# Nanobody variants against a bacterial dehydratase

A loop glutamate, flanked by a proline and a leucine, stands out in this site on bacterial 3-hydroxydecanoyl-[acyl-carrier-protein] dehydratase. Several side chains of the starting binder, a 117-residue nanobody, gather around it. None of these binders has been made or tested, so structures and binding effects alike are predictions.

Target: MTQKNAYAYEELLQCARGELFGPGNAQLPLPPMLMFDRITRISSEGGAHGKGLVIAELDIRPELWFFDCHFQGDPVMPGCLGLDALWQLLGFFLGWMGGPGRGRALGVGDVKFSGQITPDCRRIRYRVDMKRLIMRRLYMGIADGAVEVDGREIYTAAGLRVGLFTSTENF

Starting binder: QLQLVESGGGLVQAGGSLRLSCTASGSTYWMGWFRQGPGKEREFVASIFWSSGSIFYVDSVKGRFTISRDNAKNTLYLQMNSLKSEDTAVYYCAANLNPLSRRPGHWGKGTRVTVSS

Modelled complex:
């Protein structure tokens, strides 16, 4: 598997189908659960803790499925989907680093929602800064995440945690 | 291929009203109106999810514009009241056929609205 520094939408779909990291390894969810259109930067170096980062974007469209139902007369993106996007990116990062096994979100520490995303917004930017990586026998990442809309930070999540598991029979 | 045909544009004095129509040649998941003013980028105005009837308006048109639909005719309407010079634009009808589309995949040719002071 050749690491890249960025991934276009079709490559995210390859990951969702198990074709990017191979069978039994990390996958992104398929649309409509996939919460970003592209990864614009991914690196094992840098980030807020010097342990790597991933940056992704979602172009906001008024026809996105959650605006239909959340809420009628008051359409806003559910904050939990922004949180899930951060978990999706951390899982991707672990697979991108070569970790074997299927991803499972394990938790998050502190989460703050201080703004909203409406159908007339233009773009979300997700940032996940790797804080601790265990990549031997146990495959787990702890990271801090942020969500911006149109340049304004609206969500923060400290202590995001995802693991990769080669056996899921005990889940 | 889905066709979208707009009508109802024209010249109107400030404070006046116009009603735009957009007829789709088939079923849609979502339809909306965008507009592009002179020298400006195209901007979203209002939309409706076809089955549920869920509606959204940008703040600049709330209370002045009303979006509606006629399911039997596959026709989207935009009633524009209390028009201002800043509403001058080419208005485009747009549609998506399913929730998996990344952008509105279908666009009309547009209908011009000119609001004179």
């Amino acid at each position: 598997m050749t690491q890249k520094n960025a991934y276009a939408y079709e490559e995210l779909l390859q990951c969702a189908r198990g074709e990017l990291f191979g069978p039994g390894n990390a996958q992104l969810p398929l649309p409509p659960m996939l919460m970003f259109d592209r990864i614009t930067r991914i690196s094992s170096e840098g980030g807020a803790h010097g342990k790597g980062l991933v940056i992704a974007e979602l172009d906001i469209r008024p026809e996105l499925w959650f605006f239909d139902c959340h809420f009628q007369g008051d359409p806003v993106m559910p904050g939990c989907l922004g949180l899930d996007a951060l978990w999706q990116l951390l899982g991707f990062f672990l697979g991108w680093m070569g970790g074997p096994g299927r991803g499972r979100a394990l938790g998050v520490g502190d989460v703050k929602f201080s703004g909203q995303i409406t159908p007339d917004c233009r773009r979300i930017r997700y940032r996940v800064d790797m804080k601790r990586l265990i990549m031997r026998r146990l495959y787990m990442g702890i990271a801090d995440g942020a969500v911006e809309v149109d340049g304004r930070e609206i969500y923060t999540a400290a202590g995001l945690r995802v693991g990769l598991f080669t056996s899921t029979e005990n889940f | 291929q889905l066709q979208l045909v707009e009508s109802g544009g024209g010249l109107v004095q400030a404070g006046g009203s116009l009603r735009l129509s957009c007829t789709a040649s088939g079923s849609t998941y979502w339809m909306g109106w965008f507009r592009q003013g002179p020298g400006k980028e195209r901007e979203f105005v209002a939309s409706i999810f076809w089955s549920s009837g869920s509606i959204f308006y940008v703040d600049s048109v709330k209370g002045r514009f009303t979006i509606s639909r006629d399911n039997a005719k596959n026709t989207l309407y935009l009633q524009m009241n209390s028009l201002k010079s800043e509403d001058t634009a080419v208005y485009y009808c747009a549609a998506n056929l399913n929730p998996l589309s990344r952008r509105p995949g279908h666009w009309g040719k547009g209908t011009r609205v000119t609001v004179s002071s």

Numbering runs sequentially along each chain and follows no antibody scheme; the target's glutamate is Glu63. Each trial changes the template, meaning the best design so far, and is compared with it.

Trial 1. Asn96Val changes a binder residue at the start of CDR3 that lies against target Glu63 and hydrogen-bonds to it. The change is predicted to favor binding and is carried forward. Valine keeps the contact without the hydrogen bond, suggesting that a compact fit matters more here than polar pairing.

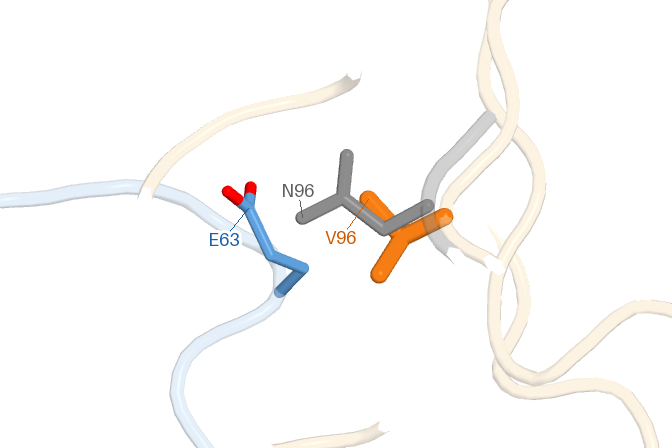
Asn96Val beside target Glu63, with the old side chain gray, the new one orange and the target blue. In every panel, a dashed line is a polar contact in that particular model; the text goes by what most predictions agree on, which may be fewer bonds.

Trial 2. Phe49Thr replaces a binder ring at the edge of CDR2 that rests against target Glu63, Phe67 and Asp68. The bottom line is much poorer predicted binding. The variant has no reliable pose, perhaps because threonine is too small to span the target's loop and adjoining helix.

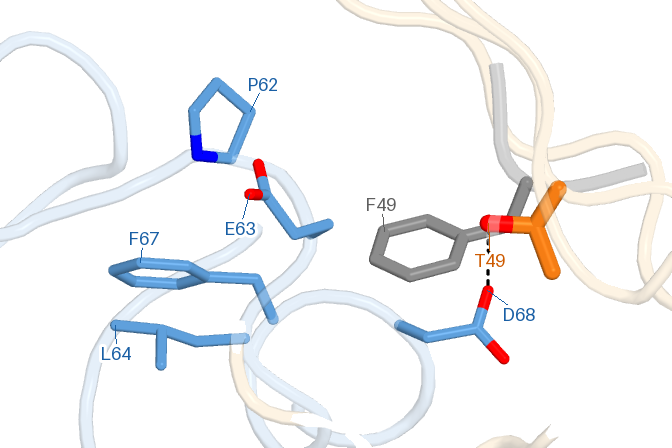
Phe49Thr with target Glu63, Phe67 and Asp68.

Trial 3. Arg103Glu reverses a charge in the binder's CDR3. The arginine forms a salt bridge with target Asp59 in the starting design but has no stable contact in the template. Computed affinity improves, and the change is kept. Glutamate also finds no lasting partner, while binder Val58 gains contact with target Asp120. The local contacts do not explain the improvement.

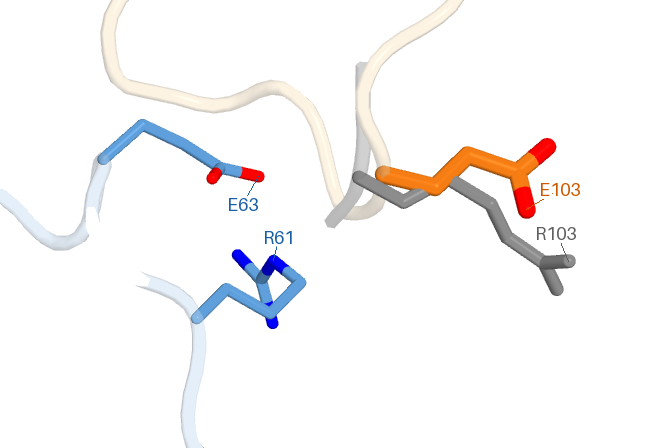
Arg103Glu with target Arg61 and Glu63.

Trial 4. Phe56Lys replaces a binder ring just past CDR2 that meets target loop residues Pro75, Pro119 and Asp120. The change is notable for severely impairing modelled binding. No dependable pose emerges. Lysine could in principle pair with the aspartate, but it probably covers the prolines poorly compared with a flat ring.

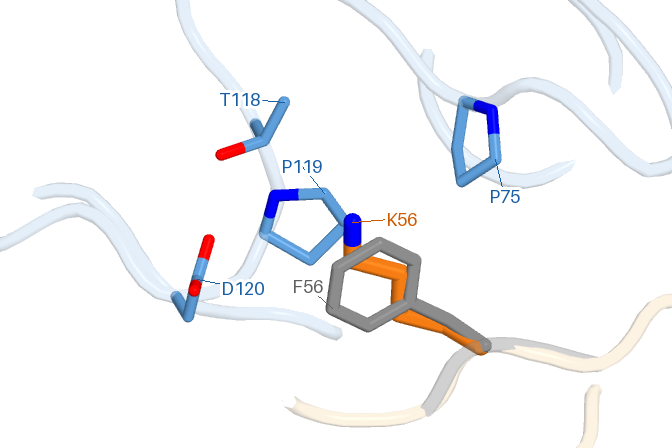
Phe56Lys laid onto the earlier design's pose, with target Pro75, Pro119 and Asp120.

Trial 5. Trp30Thr alters the binder's CDR1, where tryptophan lies against target Pro62 and Glu63. The change is expected to make the nanobody bind far worse. The variant cannot be placed with confidence, likely because threonine lacks the indole's broad surface.

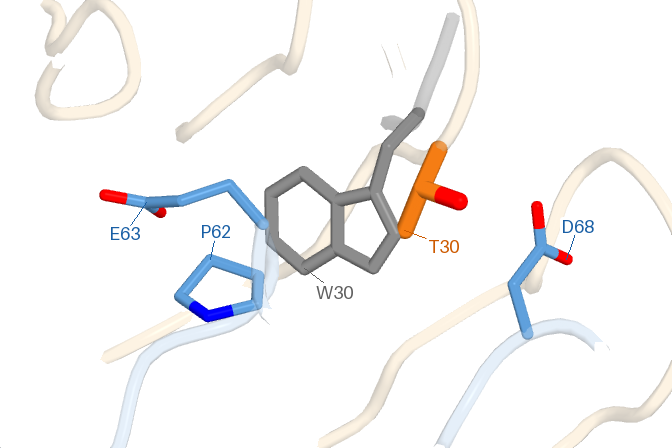
Trp30Thr with target Pro62, Glu63 and Asp68.

Trial 6. Tyr29Glu changes the neighboring CDR1 residue, which only grazes target Glu63, Trp65 and Asp68. With it installed, the binder is predicted to be superior and becomes the template. Glutamate makes no persistent contact, but binder Pro99 now meets target Glu63, and binder Leu100 reaches target Trp65. The benefit may be indirect, with CDR3 settling closer once the tyrosine is gone.

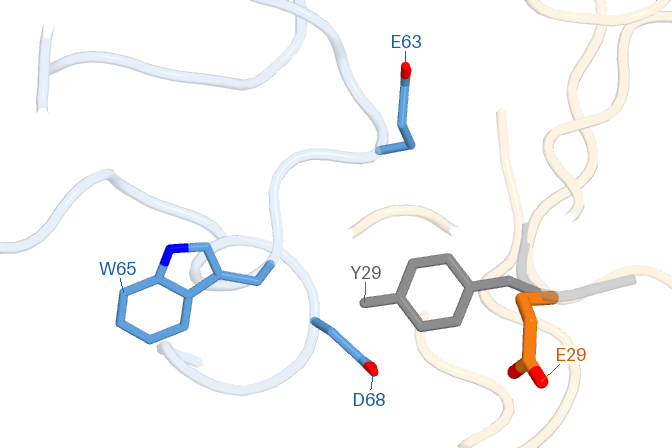
Tyr29Glu with target Glu63, Trp65 and Asp68.

Trial 7. Arg102Thr replaces a binder CDR3 arginine that touches target Tyr9 and forms a salt bridge with Asp37, close to the target's positive Arg38 and Arg61. The change is computed to disfavor binding. Threonine retains only the Tyr9 contact, suggesting that the salt bridge outweighs any repulsion from the nearby arginines.

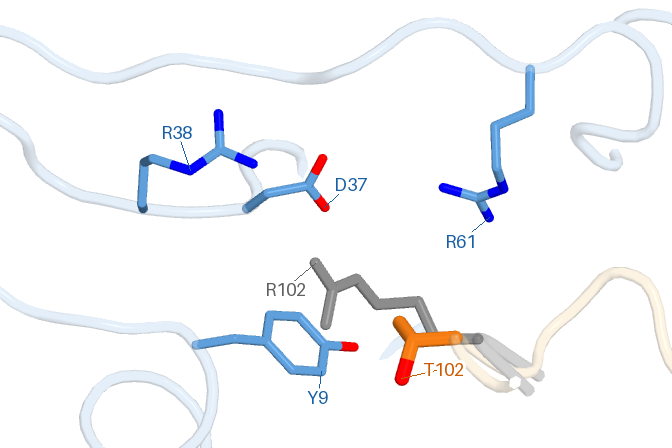
Arg102Thr with target Tyr9, Asp37, Arg38 and Arg61.

Trial 8. Arg102Tyr puts a ring in place of the same binder arginine, the partner of target Tyr9 and Asp37. The upshot is poorer predicted binding. The new tyrosine leans on Tyr9, but aromatic contact apparently cannot make up for the lost charge pair.

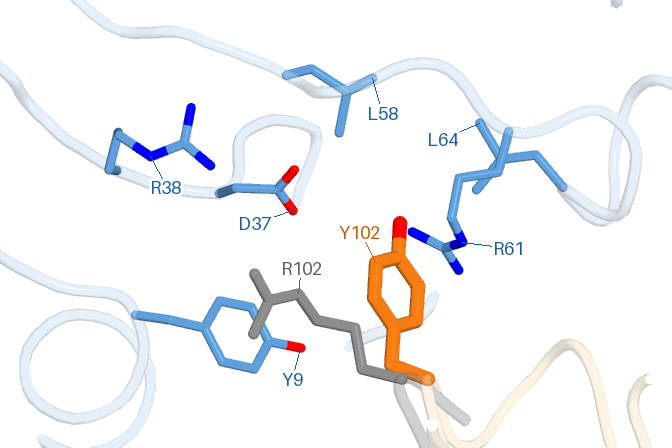
Arg102Tyr with target Tyr9, Asp37, Arg38 and Arg61.

Trial 9. Phe49Leu puts a branched aliphatic side chain where the binder's ring meets target Glu63, Phe67 and Asp68. Modelled affinity declines sharply from the template. No trustworthy pose results, which suggests that hydrophobicity alone is insufficient and that the ring's size and flatness matter.

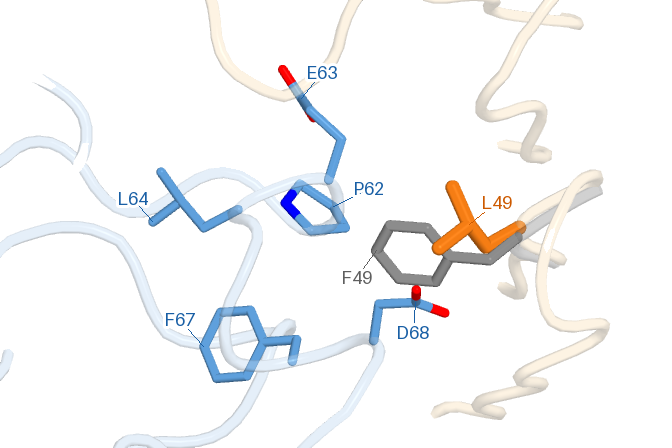
Phe49Leu with target Glu63, Phe67 and Asp68.

Trial 10. Phe49His substitutes a smaller, polar ring at the binder's contact with target Glu63, Phe67 and Asp68. It merits attention because it greatly impairs predicted binding. Histidine touches Glu63 and Asp68 but misses Phe67, and binder Ser54 loses a hydrogen bond to target Asp68. A larger nonpolar ring may both reach Phe67 and hold CDR2 in position.

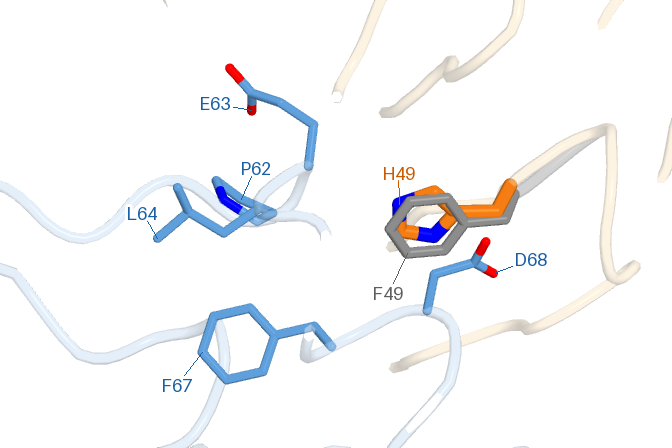
Phe49His with target Glu63, Phe67 and Asp68.

Trial 11. Trp30Ile exchanges the binder indole beside target Pro62 and Glu63 for a smaller hydrophobic group. The change makes the nanobody bind far worse in the prediction. As with threonine, the pose is uncertain, consistent with this target loop needing a wide, flat partner.

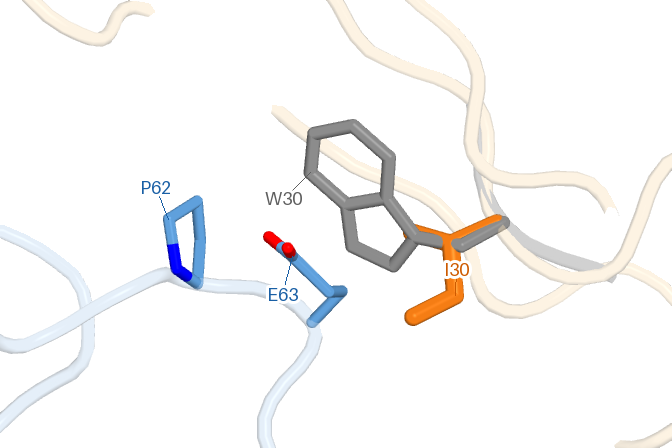
Trp30Ile laid onto the earlier design's pose, with target Pro62 and Glu63.

Trial 12. Phe49Lys brings a positive charge to the binder position facing target Glu63, Phe67 and Asp68. With it in place, the binder is expected to be far inferior. Lysine forms a salt bridge with Asp68 but gives up Glu63 and Phe67. Elsewhere, binder Phe34 meets target Pro62, the backbone of binder Arg42 hydrogen-bonds to target Arg122, and binder Phe56 loses target Asp120. The new interactions seem a poor trade for the ring's packing.

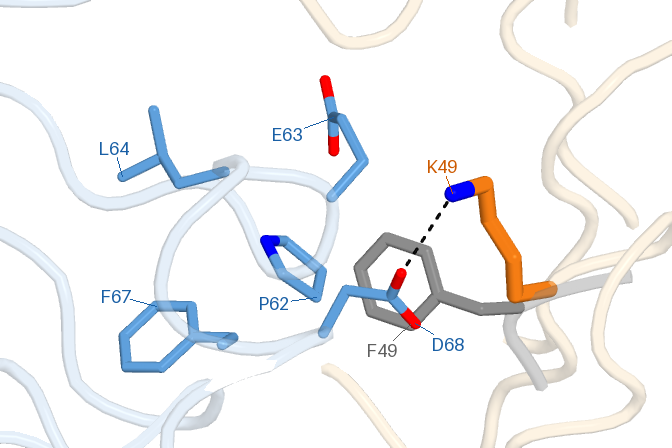
Phe49Lys with target Glu63, Phe67 and Asp68.

Trial 13. Arg102Asp reverses the charge of the binder residue that touches target Tyr9 and pairs with Asp37. The net result is much poorer computed binding. No convincing pose is found. Repulsion from Asp37 plausibly exceeds any attraction to target Arg38 and Arg61.

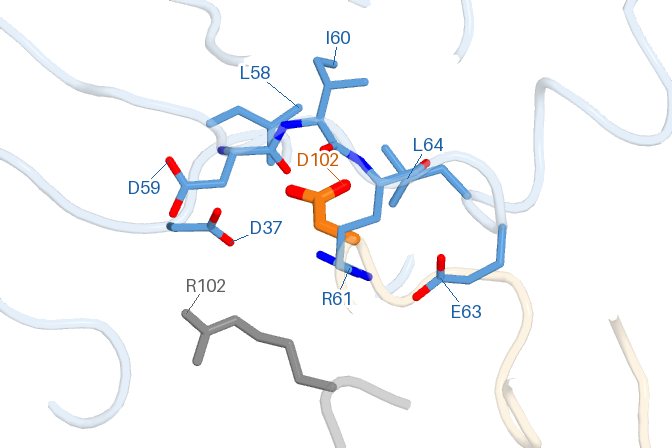
Arg102Asp laid onto the earlier design's pose, with target Asp37, Asp59 and Arg61.

Trial 14. Arg102Met puts a long, neutral side chain where the binder's arginine engages target Tyr9 and Asp37. Predicted affinity falls far below the template's. Methionine keeps the Tyr9 contact, but the salt bridge is gone and the binder shifts on the target. Length alone seems insufficient, though the contacts do not explain why methionine costs more than threonine or tyrosine.

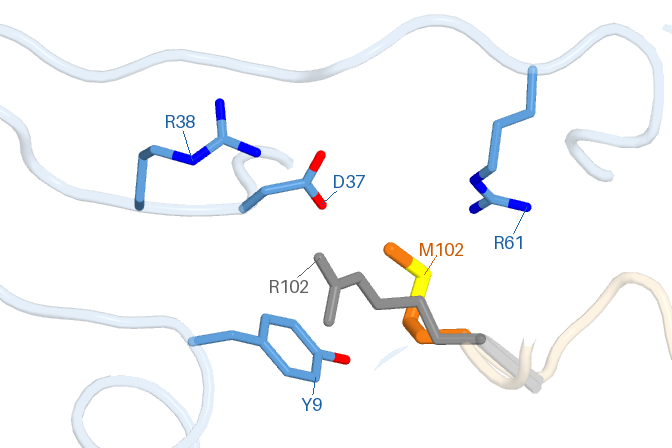
Arg102Met with target Tyr9, Asp37, Arg38 and Arg61.

Trial 15. Pro99His replaces a binder CDR3 proline resting against target Glu63. The change is modelled to disfavor binding. Histidine keeps that contact, adds target Trp65 and hydrogen-bonds to target Asp68, while binder Phe44 loses target Pro119. The local gains may come at the expense of loop rigidity and fit elsewhere.

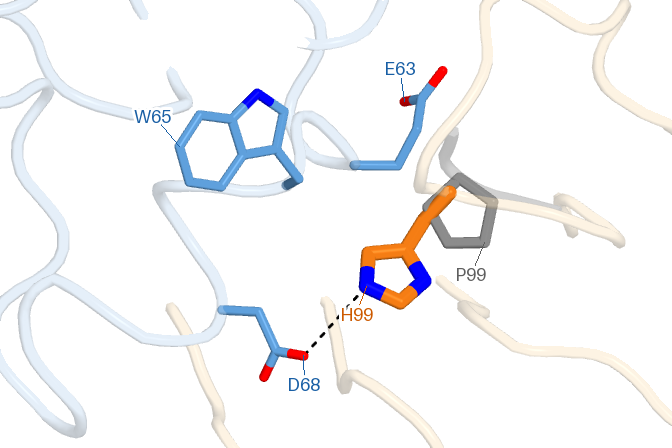
Pro99His with target Glu63, Trp65 and Asp68.

Trial 16. Phe56Tyr adds a hydroxyl to the binder ring that now contacts target Pro75, Thr118, Pro119 and Asp120. It is worth a look because it leaves predicted binding about the same; the template keeps phenylalanine. Tyrosine still covers both prolines and gains a hydrogen bond to Asp120, but loses Thr118. The shared ring probably does most of the work.

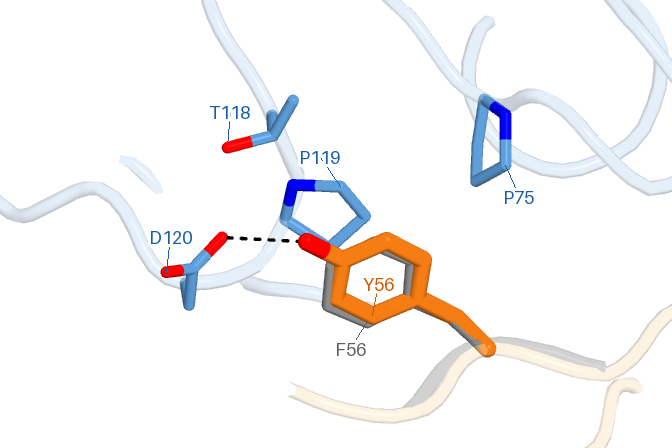
Phe56Tyr with target Pro75, Thr118, Pro119 and Asp120.

Trial 17. Phe49Tyr adds a hydroxyl to the binder ring against target Glu63, Phe67 and Asp68. The change is predicted to make the nanobody bind worse. Tyrosine preserves those contacts and hydrogen-bonds to the target backbone at Pro62, Glu63 and Leu64. Keeping the ring may explain why the loss is milder than for other replacements here, while burying the hydroxyl may cost more than its bonds return.

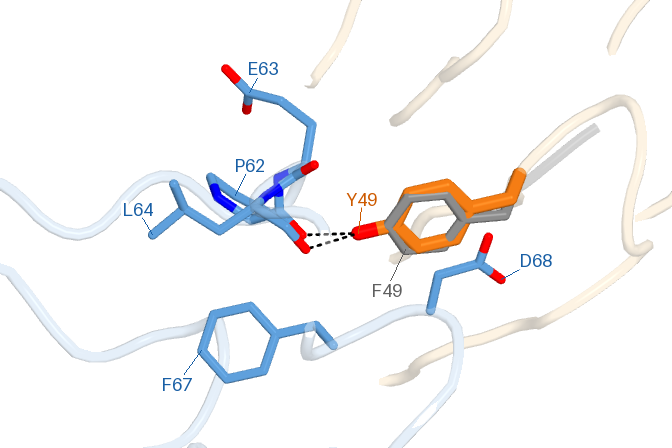
Phe49Tyr with target Pro62, Glu63, Leu64, Phe67 and Asp68.

The best design overall carries Tyr29Glu + Asn96Val + Arg103Glu. It is predicted to bind far better than the start, with moderate confidence in its modelled interface.

Final binder: QLQLVESGGGLVQAGGSLRLSCTASGSTEWMGWFRQGPGKEREFVASIFWSSGSIFYVDSVKGRFTISRDNAKNTLYLQMNSLKSEDTAVYYCAAVLNPLSREPGHWGKGTRVTVSS

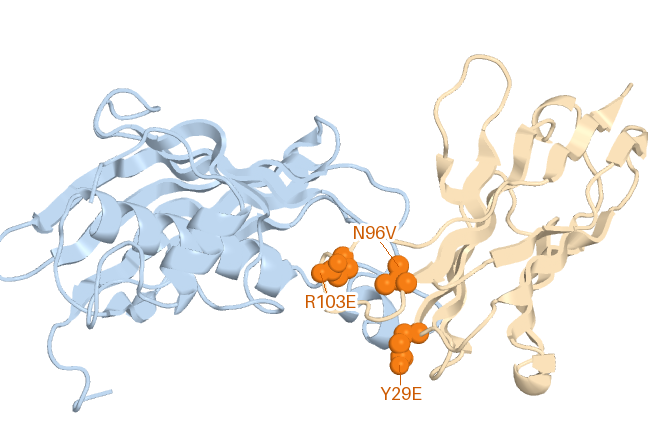
The final complex, with the target pale blue, the binder pale orange and side chains that differ from the start as orange spheres.

## What the target wants from a binder

The predictions favor aromatic binder side chains on this acidic, proline-rich surface: Trp30 against target Pro62 and Glu63, Phe49 across target Glu63, Phe67 and Asp68, and Phe56 over target Pro75 and Pro119. Binder position 49 prefers phenylalanine to every alternative tried, whereas position 56 also accepts tyrosine. Binder Ser52 and Ser54 supply hydrogen bonds to target Asp68, though no trial varies them.

In the binder's CDR3, the predictions favor compact Val96 and Pro99 beside target Glu63, and Arg102 paired with target Asp37. Glutamate is preferred over the original residues at binder positions 29 and 103, apparently for indirect reasons.

The predictions argue against shrinking the rings at binder positions 30 and 49, putting lysine at 49 or 56, or removing the positive charge at 102. At this site, an added hydrogen bond or salt bridge is no assurance of better predicted binding, particularly when existing packing is lost.